Target, a PIN domain nuclease from Streptacidiphilus jiangxiensis: MTSSSLRAVPDASAVLAFVFDEQGAHAVEQLLPVSAIGTDNLTEVLVRCHARGYQRTGQELAADLQALGLQVVNGTTADQAARAAELVHLSKLEKDKHNGRTLARGDGQALALAERLGLPVVTGDTLWTELQHLVQVQIALFR

Starting binder, a nanobody: QVQLVESGGGLVQPGRSLRLSCAASGYIDSSDAMAWYRQAPGKQRELVASILSPRFTSYADSVKGRFTISRDNGKNTVYLQMNSLKPEDTAVYYCNVQVTDYWGQGTQVTVSS

Modelled complex:
């Protein structure tokens, strides 16, 4: 599996659903060999695992996920950072349409990476599907 | 409040197997990591194995390949399958819920001729 075979960018919620064996875990597992994640979203995954008492180091956990096929995209360009911030901002301008819900910083980062790579983003958060008009890539729910 | 009760310990000969069980009374989040620790006489308690989910387990180097941790969320129970037991595995084995720091009373495992 190489970077040329990538087909999706899962957000932290998708990867965590797999790690925690939650609803939709099998669907995410099937996607891991063709998935890319940014380092900021990987950090969120690792932090959430440690908060649940997982005893292995972040390096070991990251290696386990990579062994399952998840590709880590190192580095965030200034354009990605600016786009992530813009998406968060735009979500706030529409918050009344979405019961006060907005994109978190990490959500914007996952979406901006997906746009940079030209790949669909995969999430468990239904808010994102209401924001499809803001993004240049397909948003899909894994559950 | 959660109570943890270990069972399955005993006296066995080297090379034999035991299966430890830890039954929890009360609620444990299925996403919370659970673990087995052991403490031999005169030594500090050490982590033996932990489980977050079926694909995410960890083991002390001294037990890798011989011990297997598993979990049945429907029975609110965590298990430790101990194969190829050695005298150095002799200890009191404790079950633990990692984030809440609840501990069982322990079950004695003695591996001796």
């Amino acid at each position: 599996m190489t970077s040329s075979s990538l087909r999706a960018v899962p957000d932290a919620s998708a990867v965590l659903a797999f790690v925690f064996d939650e609803q939709g875990a099998h669907a995410v597992e099937q996607l891991l060999p063709v998935s890319a994640i940014g380092t900021d979203n990987l950090t969120e995954v690792l932090v959430r695992c440690h908060a649940r008492g997982y005893q292995r180091t972040g390096q070991e956990l990251a290696a386990d996920l990579q062994a399952l096929g998840l590709q880590v995209v190192n580095g965030t360009t200034a354009d990605q950072a600016a786009r992530a911030a813009e998406l968060v901002h735009l979500s706030k301008l529409e918050k009344d349409k979405h019961n006060g819900r907005t994109l978190a910083r990490g959500d914007g980062q996952a979406l901006a990476l997906a746009e940079r790579l030209g790949l669909p983003v995969v999430t468990g958060d239904t808010l994102w599907t209401e924001l499809q008009h803001l993004v240049q890539v397909q948003i899909a729910l894994f559950r | 409040q959660v109570q943890l009760v270990e069972s399955g310990g005993g006296l066995v000969q080297p090379g034999r197997s035991l299966r430890l069980s830890c039954a929890a009374s009360g609620y444990i989040d299925s996403s919370d990591a659970m673990a087995w620790y052991r403490q031999a006489p005169g030594k500090q308690r050490e982590l033996v194995a932990s489980i977050l989910s079926p694909r995410f387990t960890s083991y002390a180097d001294s037990v890798k390949g011989r011990f297997t941790i598993s979990r049945d969320n429907g029975k609110n129970t965590v298990y430790l399958q101990m194969n190829s037991l050695k005298p150095e595995d002799t200890a009191v084995y404790y079950c633990n819920v990692q984030v809440t720091d609840y501990w069982g009373q322990g079950t004695q495992v003695t591996v001796s001729s």

The target site combines hydrophobic helix residues, including Val19, Phe20, Leu61 and Leu65, with acidic Asp21, Glu29 and Asp64 and a stretch running from Arg52 to Arg56. All mutations are in the binder, which is numbered sequentially rather than by an antibody scheme. Every structure and outcome here comes from computation, not measurement.

## Round 1: CDR2

Does Leu52Phe outperform the starting design at binding?

Prediction: No, it underperforms badly. Binder Leu52 rests against target Phe20 and Tyr54. With phenylalanine, the complex cannot be modelled reliably, perhaps because the ring is too bulky for that space. Leucine stays.

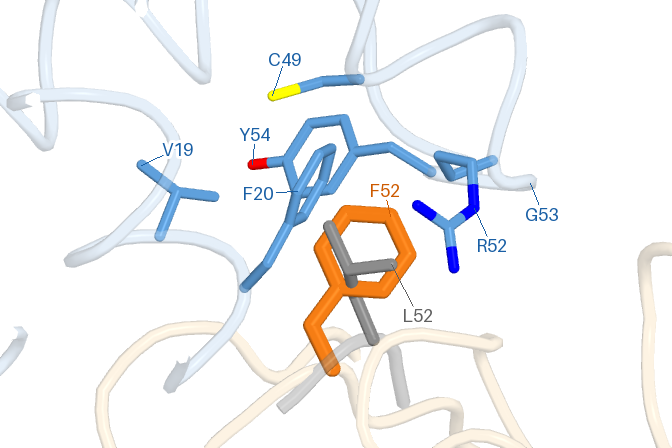
Leu52Phe, with the old side chain gray and the new one orange, near target residues in blue, including Phe20 and Tyr54. Throughout, dashed lines are the polar contacts of just the one model drawn; the text goes by what most predictions agree on, which may be fewer bonds.

## Round 2: CDR3

Would Gln98Gly be worth keeping?

Prediction: Yes, binding improves greatly. Glutamine lies against target Gly53 and Gln55, which glycine only grazes. Binder Ala35 and Tyr37 now reach target Gln55, and binder Ala33 meets target Tyr54, although binder Pro54 leaves target Asp21. Removing the side chain probably lets the target loop settle closer. Gln98Gly is carried forward.

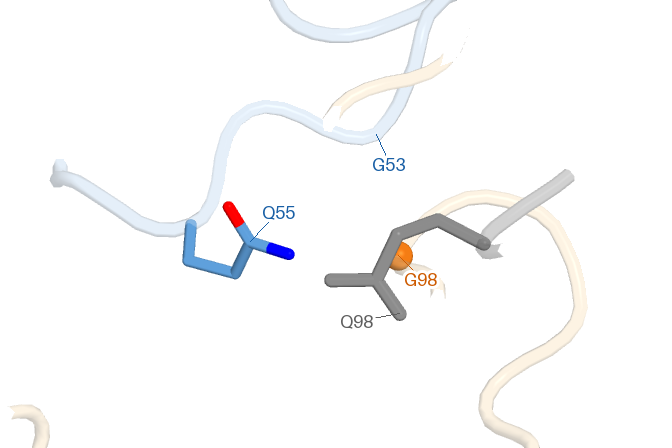
Gln98Gly beside target Gly53 and Gln55.

## Round 3: CDR2

With Gly98 in the binder, does Leu52Phe improve complementarity?

Prediction: No, binding worsens sharply. Leucine now nestles among target Val19, Phe20, Cys49 and Tyr54, and phenylalanine again leaves the binder without a dependable placement. The pocket appears sized for leucine, which is retained.

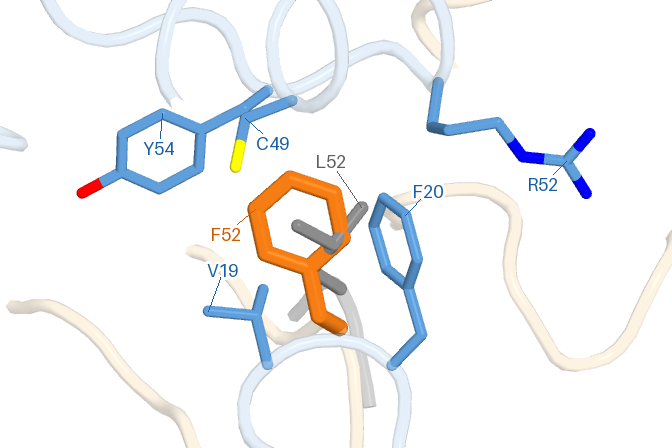
Leu52Phe among target Val19, Phe20, Cys49 and Tyr54.

## Round 4: CDR1

Will Asp32Leu let the binder engage the target more strongly?

Prediction: No, about as strongly. A salt bridge to target Arg52 becomes a packing contact, and binder Asp29 loses its bridge too. Binder Ser31 and Leu52 gain contact with that arginine, which may compensate. Aspartate stays.

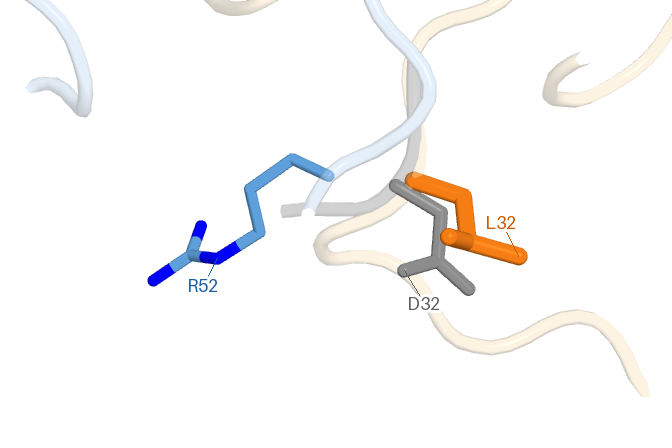
Asp32Leu next to target Arg52.

## Round 5: CDR1 and CDR2

How does Ser31Thr with Thr57Lys stack up against the best design so far?

Prediction: Ahead of it on binding. Binder Ser31 only brushes target Phe20 and Arg52, whereas threonine sits against the ring and hydrogen-bonds to the arginine. Binder Thr57 skims target Tyr54, while lysine finds no lasting partner. Binder Asp29 loses its salt bridge. The contacts point to position 31, but neither mutation is tested alone. Both are kept.

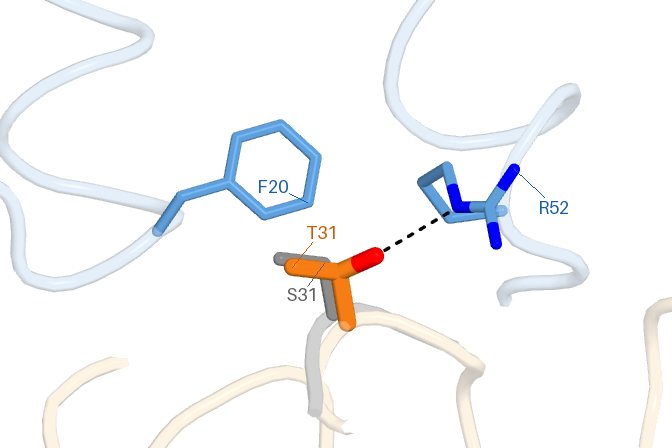
Ser31Thr with target Phe20 and Arg52.

## Round 6: CDR3

Does Gly98Asp outperform the best design so far at binding?

Prediction: No, it falls far short. Glycine makes only glancing contact with target Gly53 and Gln55, and aspartate yields no trustworthy complex. As with glutamine, a side chain here seems to obstruct the loop. Glycine stays.

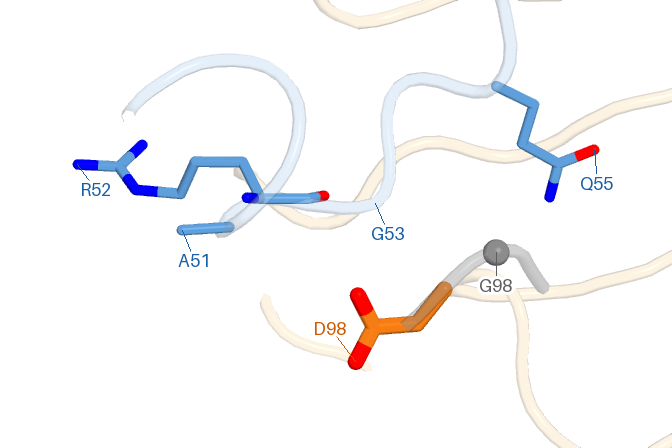
Gly98Asp near target Arg52, Gly53 and Gln55.

## Round 7: CDR2

Would Phe56Tyr be worth adopting?

Prediction: No, binding declines. Phenylalanine occupies a largely hydrophobic patch of target Val19, Tyr54, Leu61, Asp64, Leu65 and Leu68. Tyrosine hydrogen-bonds to the target's Leu61 backbone and reaches its Phe18, but leaves its Asp64 and Leu68. Accommodating the polar hydroxyl may cost more than the bond repays, and phenylalanine remains.

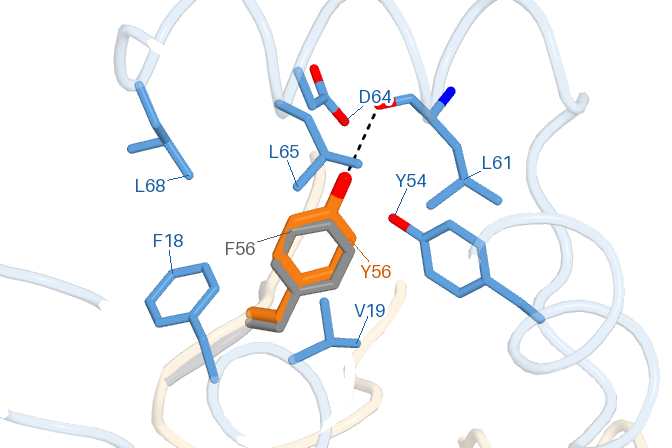
Phe56Tyr among target Val19, Tyr54, Leu61, Leu65 and Leu68.

## Round 8: CDR2

Does Ser58Gly improve complementarity at the interface?

Prediction: Yes, binding improves. Serine hydrogen-bonds to target Tyr54 and touches target Arg56. Glycine bonds to the same tyrosine through its backbone, and binder Tyr59 gains a backbone hydrogen bond to the arginine. A closer approach may outweigh binder Lys64 now lying near that like charge. Ser58Gly is carried forward.

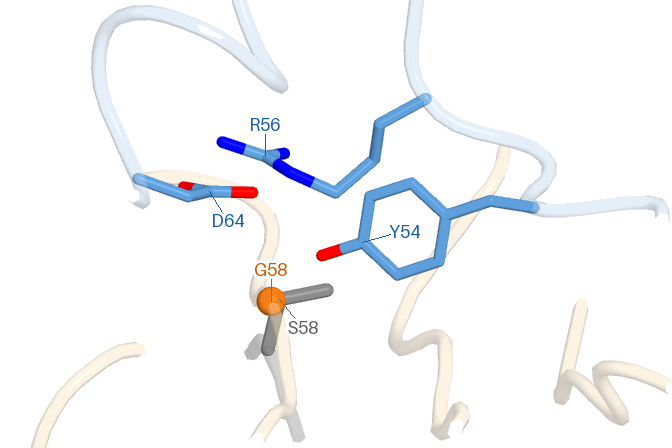
Ser58Gly with target Tyr54, Arg56 and Asp64.

## Round 9: CDR3

Will Val99Lys let the binder engage the target more strongly?

Prediction: No, about as strongly. Both side chains lean on target Arg52. Lysine brings a like charge close, but its flexibility may soften the repulsion. Valine stays.

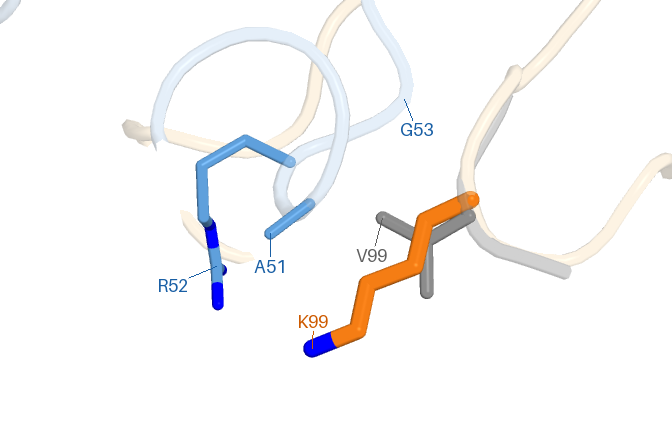
Val99Lys beside target Ala51, Arg52 and Gly53.

## Round 10: CDR2

How does Gly58Lys compare with the best design so far on binding?

Prediction: Far behind it. Lysine forms a salt bridge with target Asp64, but presses against positively charged target Arg56 and gives up the backbone bond to target Tyr54. Binder Ser50 also loses its hold on target Tyr54 and Gln55. The new bridge apparently cannot repay the disturbed loop contacts, so glycine remains.

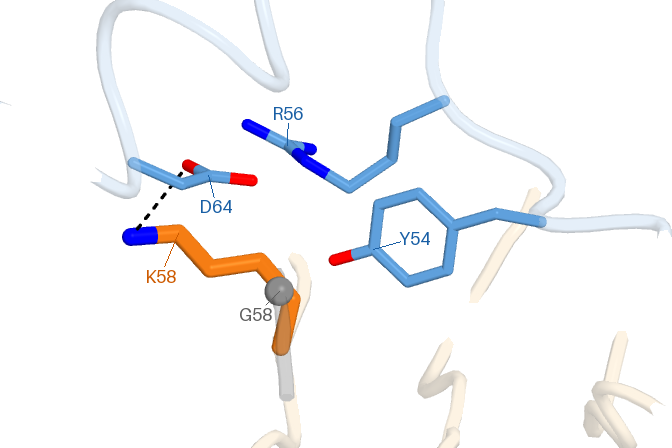
Gly58Lys near target Tyr54, Arg56 and Asp64.

## Round 11: CDR2

Does Arg55Tyr outperform the best design so far at binding?

Prediction: No, it underperforms by a wide margin. Arginine forms salt bridges with target Asp21 and Glu29 and lies along target Phe18, Ala25 and His26. Tyrosine still touches the acids and the phenylalanine, but lacks the positive charge, which likely explains the drop. Arginine stays.

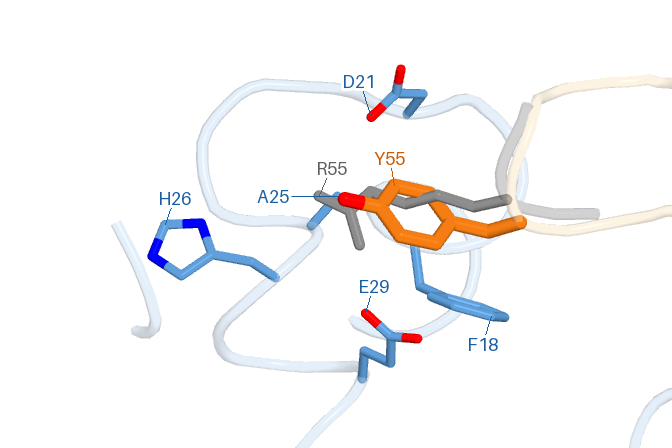
Arg55Tyr with target Phe18, Asp21, His26 and Glu29.

## Round 12: CDR1 and CDR2

Would Ala35Ile together with Ile51Val be worth keeping?

Prediction: No, binding declines steeply. Binder Ile35 touches target Gln55 as alanine does, but binder Tyr37 loses contact with that glutamine, and binder Ser50 and Asn96 lose their hydrogen bonds to it. Ile51Val gives up only a faint contact with target Tyr54. Crowding at position 35 is plausible, though the pair leaves the cause unresolved. Neither is kept.

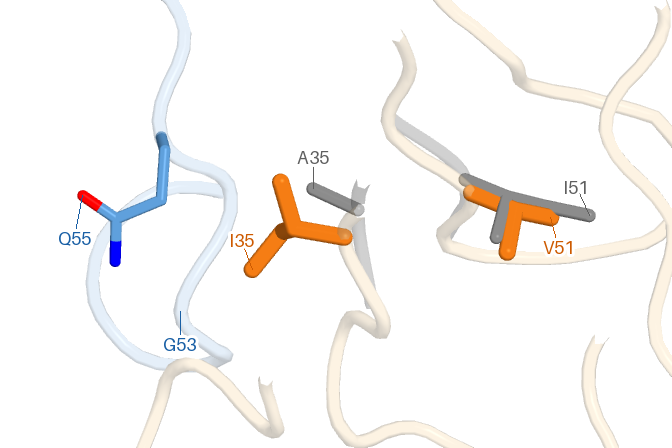
Ala35Ile and Ile51Val with target Gly53 and Gln55.

## Round 13: CDR2 and CDR3

Do Ser50Thr and Gly98Arg together improve complementarity?

Prediction: No, binding worsens greatly. Binder Ser50 contacts target Tyr54 and hydrogen-bonds to target Gln55, which binder Gly98 just grazes. The double mutant has no convincing bound arrangement. Obstruction by arginine would fit the earlier results at position 98, but threonine may contribute. Both are dropped.

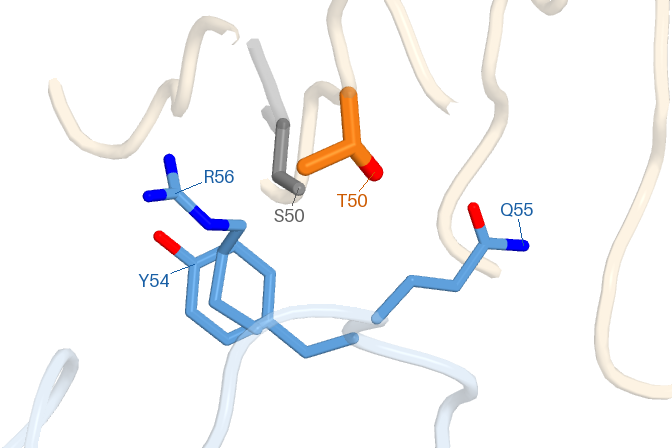
Ser50Thr beside target Tyr54, Gln55 and Arg56.

## Round 14: CDR1

Will Asp32Tyr let the binder hold the target more strongly?

Prediction: No, about as strongly. The salt bridge to target Arg52 fades to a light touch. Binder Thr31 trades its hydrogen bond to that arginine for packing and leaves target Phe20, while binder Pro54 meets target Asp21. As with leucine, the bridge seems dispensable. Aspartate stays.

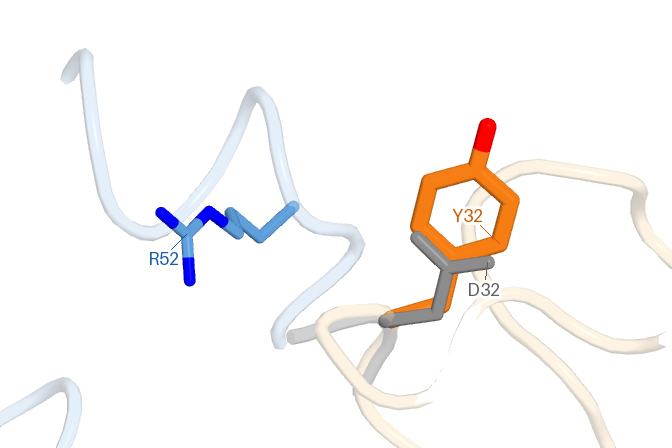
Asp32Tyr next to target Arg52.

## Round 15: CDR1

How does Ala35Phe stack up against the best design so far on binding?

Prediction: Far behind it. Alanine's methyl group fits against target Gln55, whereas with phenylalanine the binder's placement becomes uncertain. The ring probably takes space that the glutamine needs. Alanine remains.

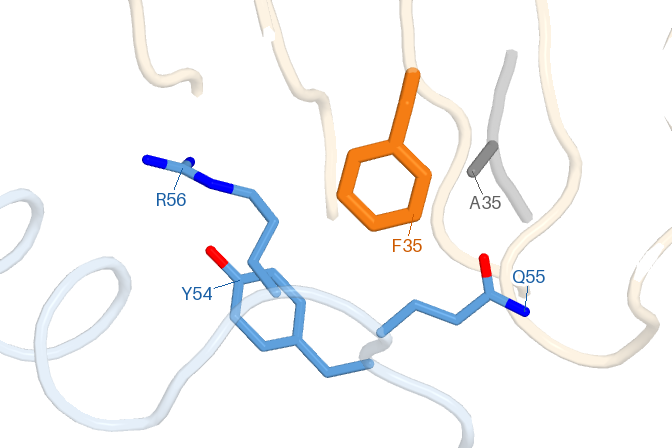
Ala35Phe near target Tyr54, Gln55 and Arg56.

## Round 16: CDR2

Does Gly58Leu outperform the best design so far at binding?

Prediction: No, it underperforms badly. Leucine contacts target Tyr54 and Arg56, but the backbone hydrogen bond disappears, and binder Ala33 and Ser50 part from that tyrosine. Since serine, lysine and leucine all trail glycine, size looks like the shared problem. Glycine stays.

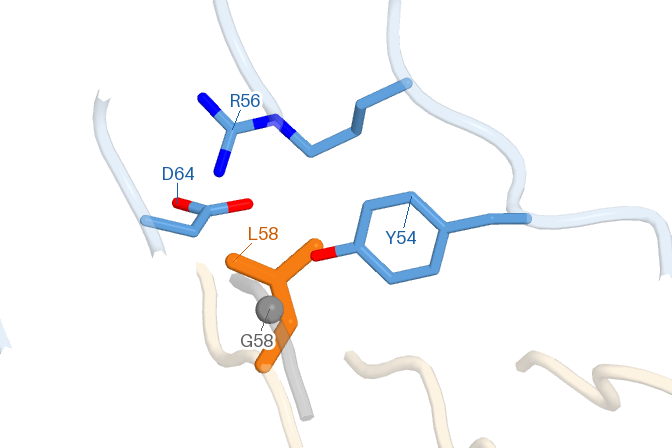
Gly58Leu with target Tyr54, Arg56 and Asp64.

## Round 17: CDR2

Would Arg55Phe be worth adopting?

Prediction: No, binding declines sharply. Like tyrosine, phenylalanine touches target Phe18, Asp21 and Glu29 but forfeits the salt bridges and the reach to target Ala25 and His26. A neutral ring seems a poor match for this acidic patch. Arginine is retained.

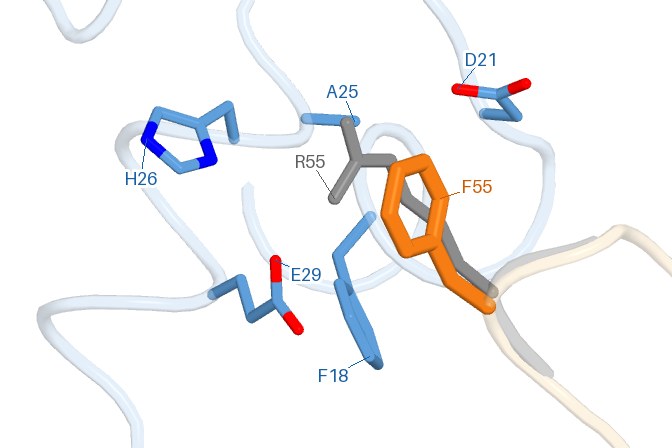
Arg55Phe among target Phe18, Asp21, His26 and Glu29.

## What this target wants

The best design overall carries Ser31Thr, Thr57Lys, Ser58Gly and Gln98Gly. Its interface is modelled with confidence, and it is predicted to bind far better than the start.

Final sequence: QVQLVESGGGLVQPGRSLRLSCAASGYIDSTDAMAWYRQAPGKQRELVASILSPRFKGYADSVKGRFTISRDNGKNTVYLQMNSLKPEDTAVYYCNVGVTDYWGQGTQVTVSS

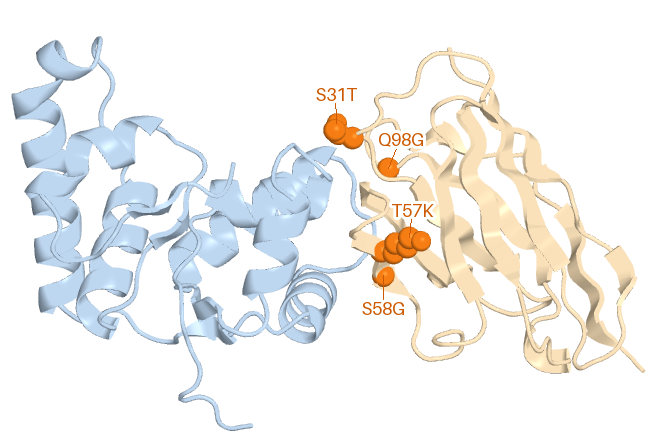
The final complex, with the target pale blue, the binder pale orange and the side chains that differ from the start as orange spheres.

The predictions favor a binder that leaves room for the target's Gly53 to Arg56 loop: glycine at binder positions 58 and 98, alanine at 35, and Ser50 and Asn96 placed to hydrogen-bond with target Gln55. In CDR2, they favor leucine at 52 and phenylalanine at 56 against the hydrophobic surface, with positively charged Arg55 facing target Asp21 and Glu29.

Binder Thr31 and Lys57 are favored as a pair, while positions 32 and 99 tolerate the replacements tried without gain. The changes to avoid, on these predictions, are added bulk at 35, 52, 58 or 98, a hydroxyl on the ring at 56, and a neutral aromatic at 55.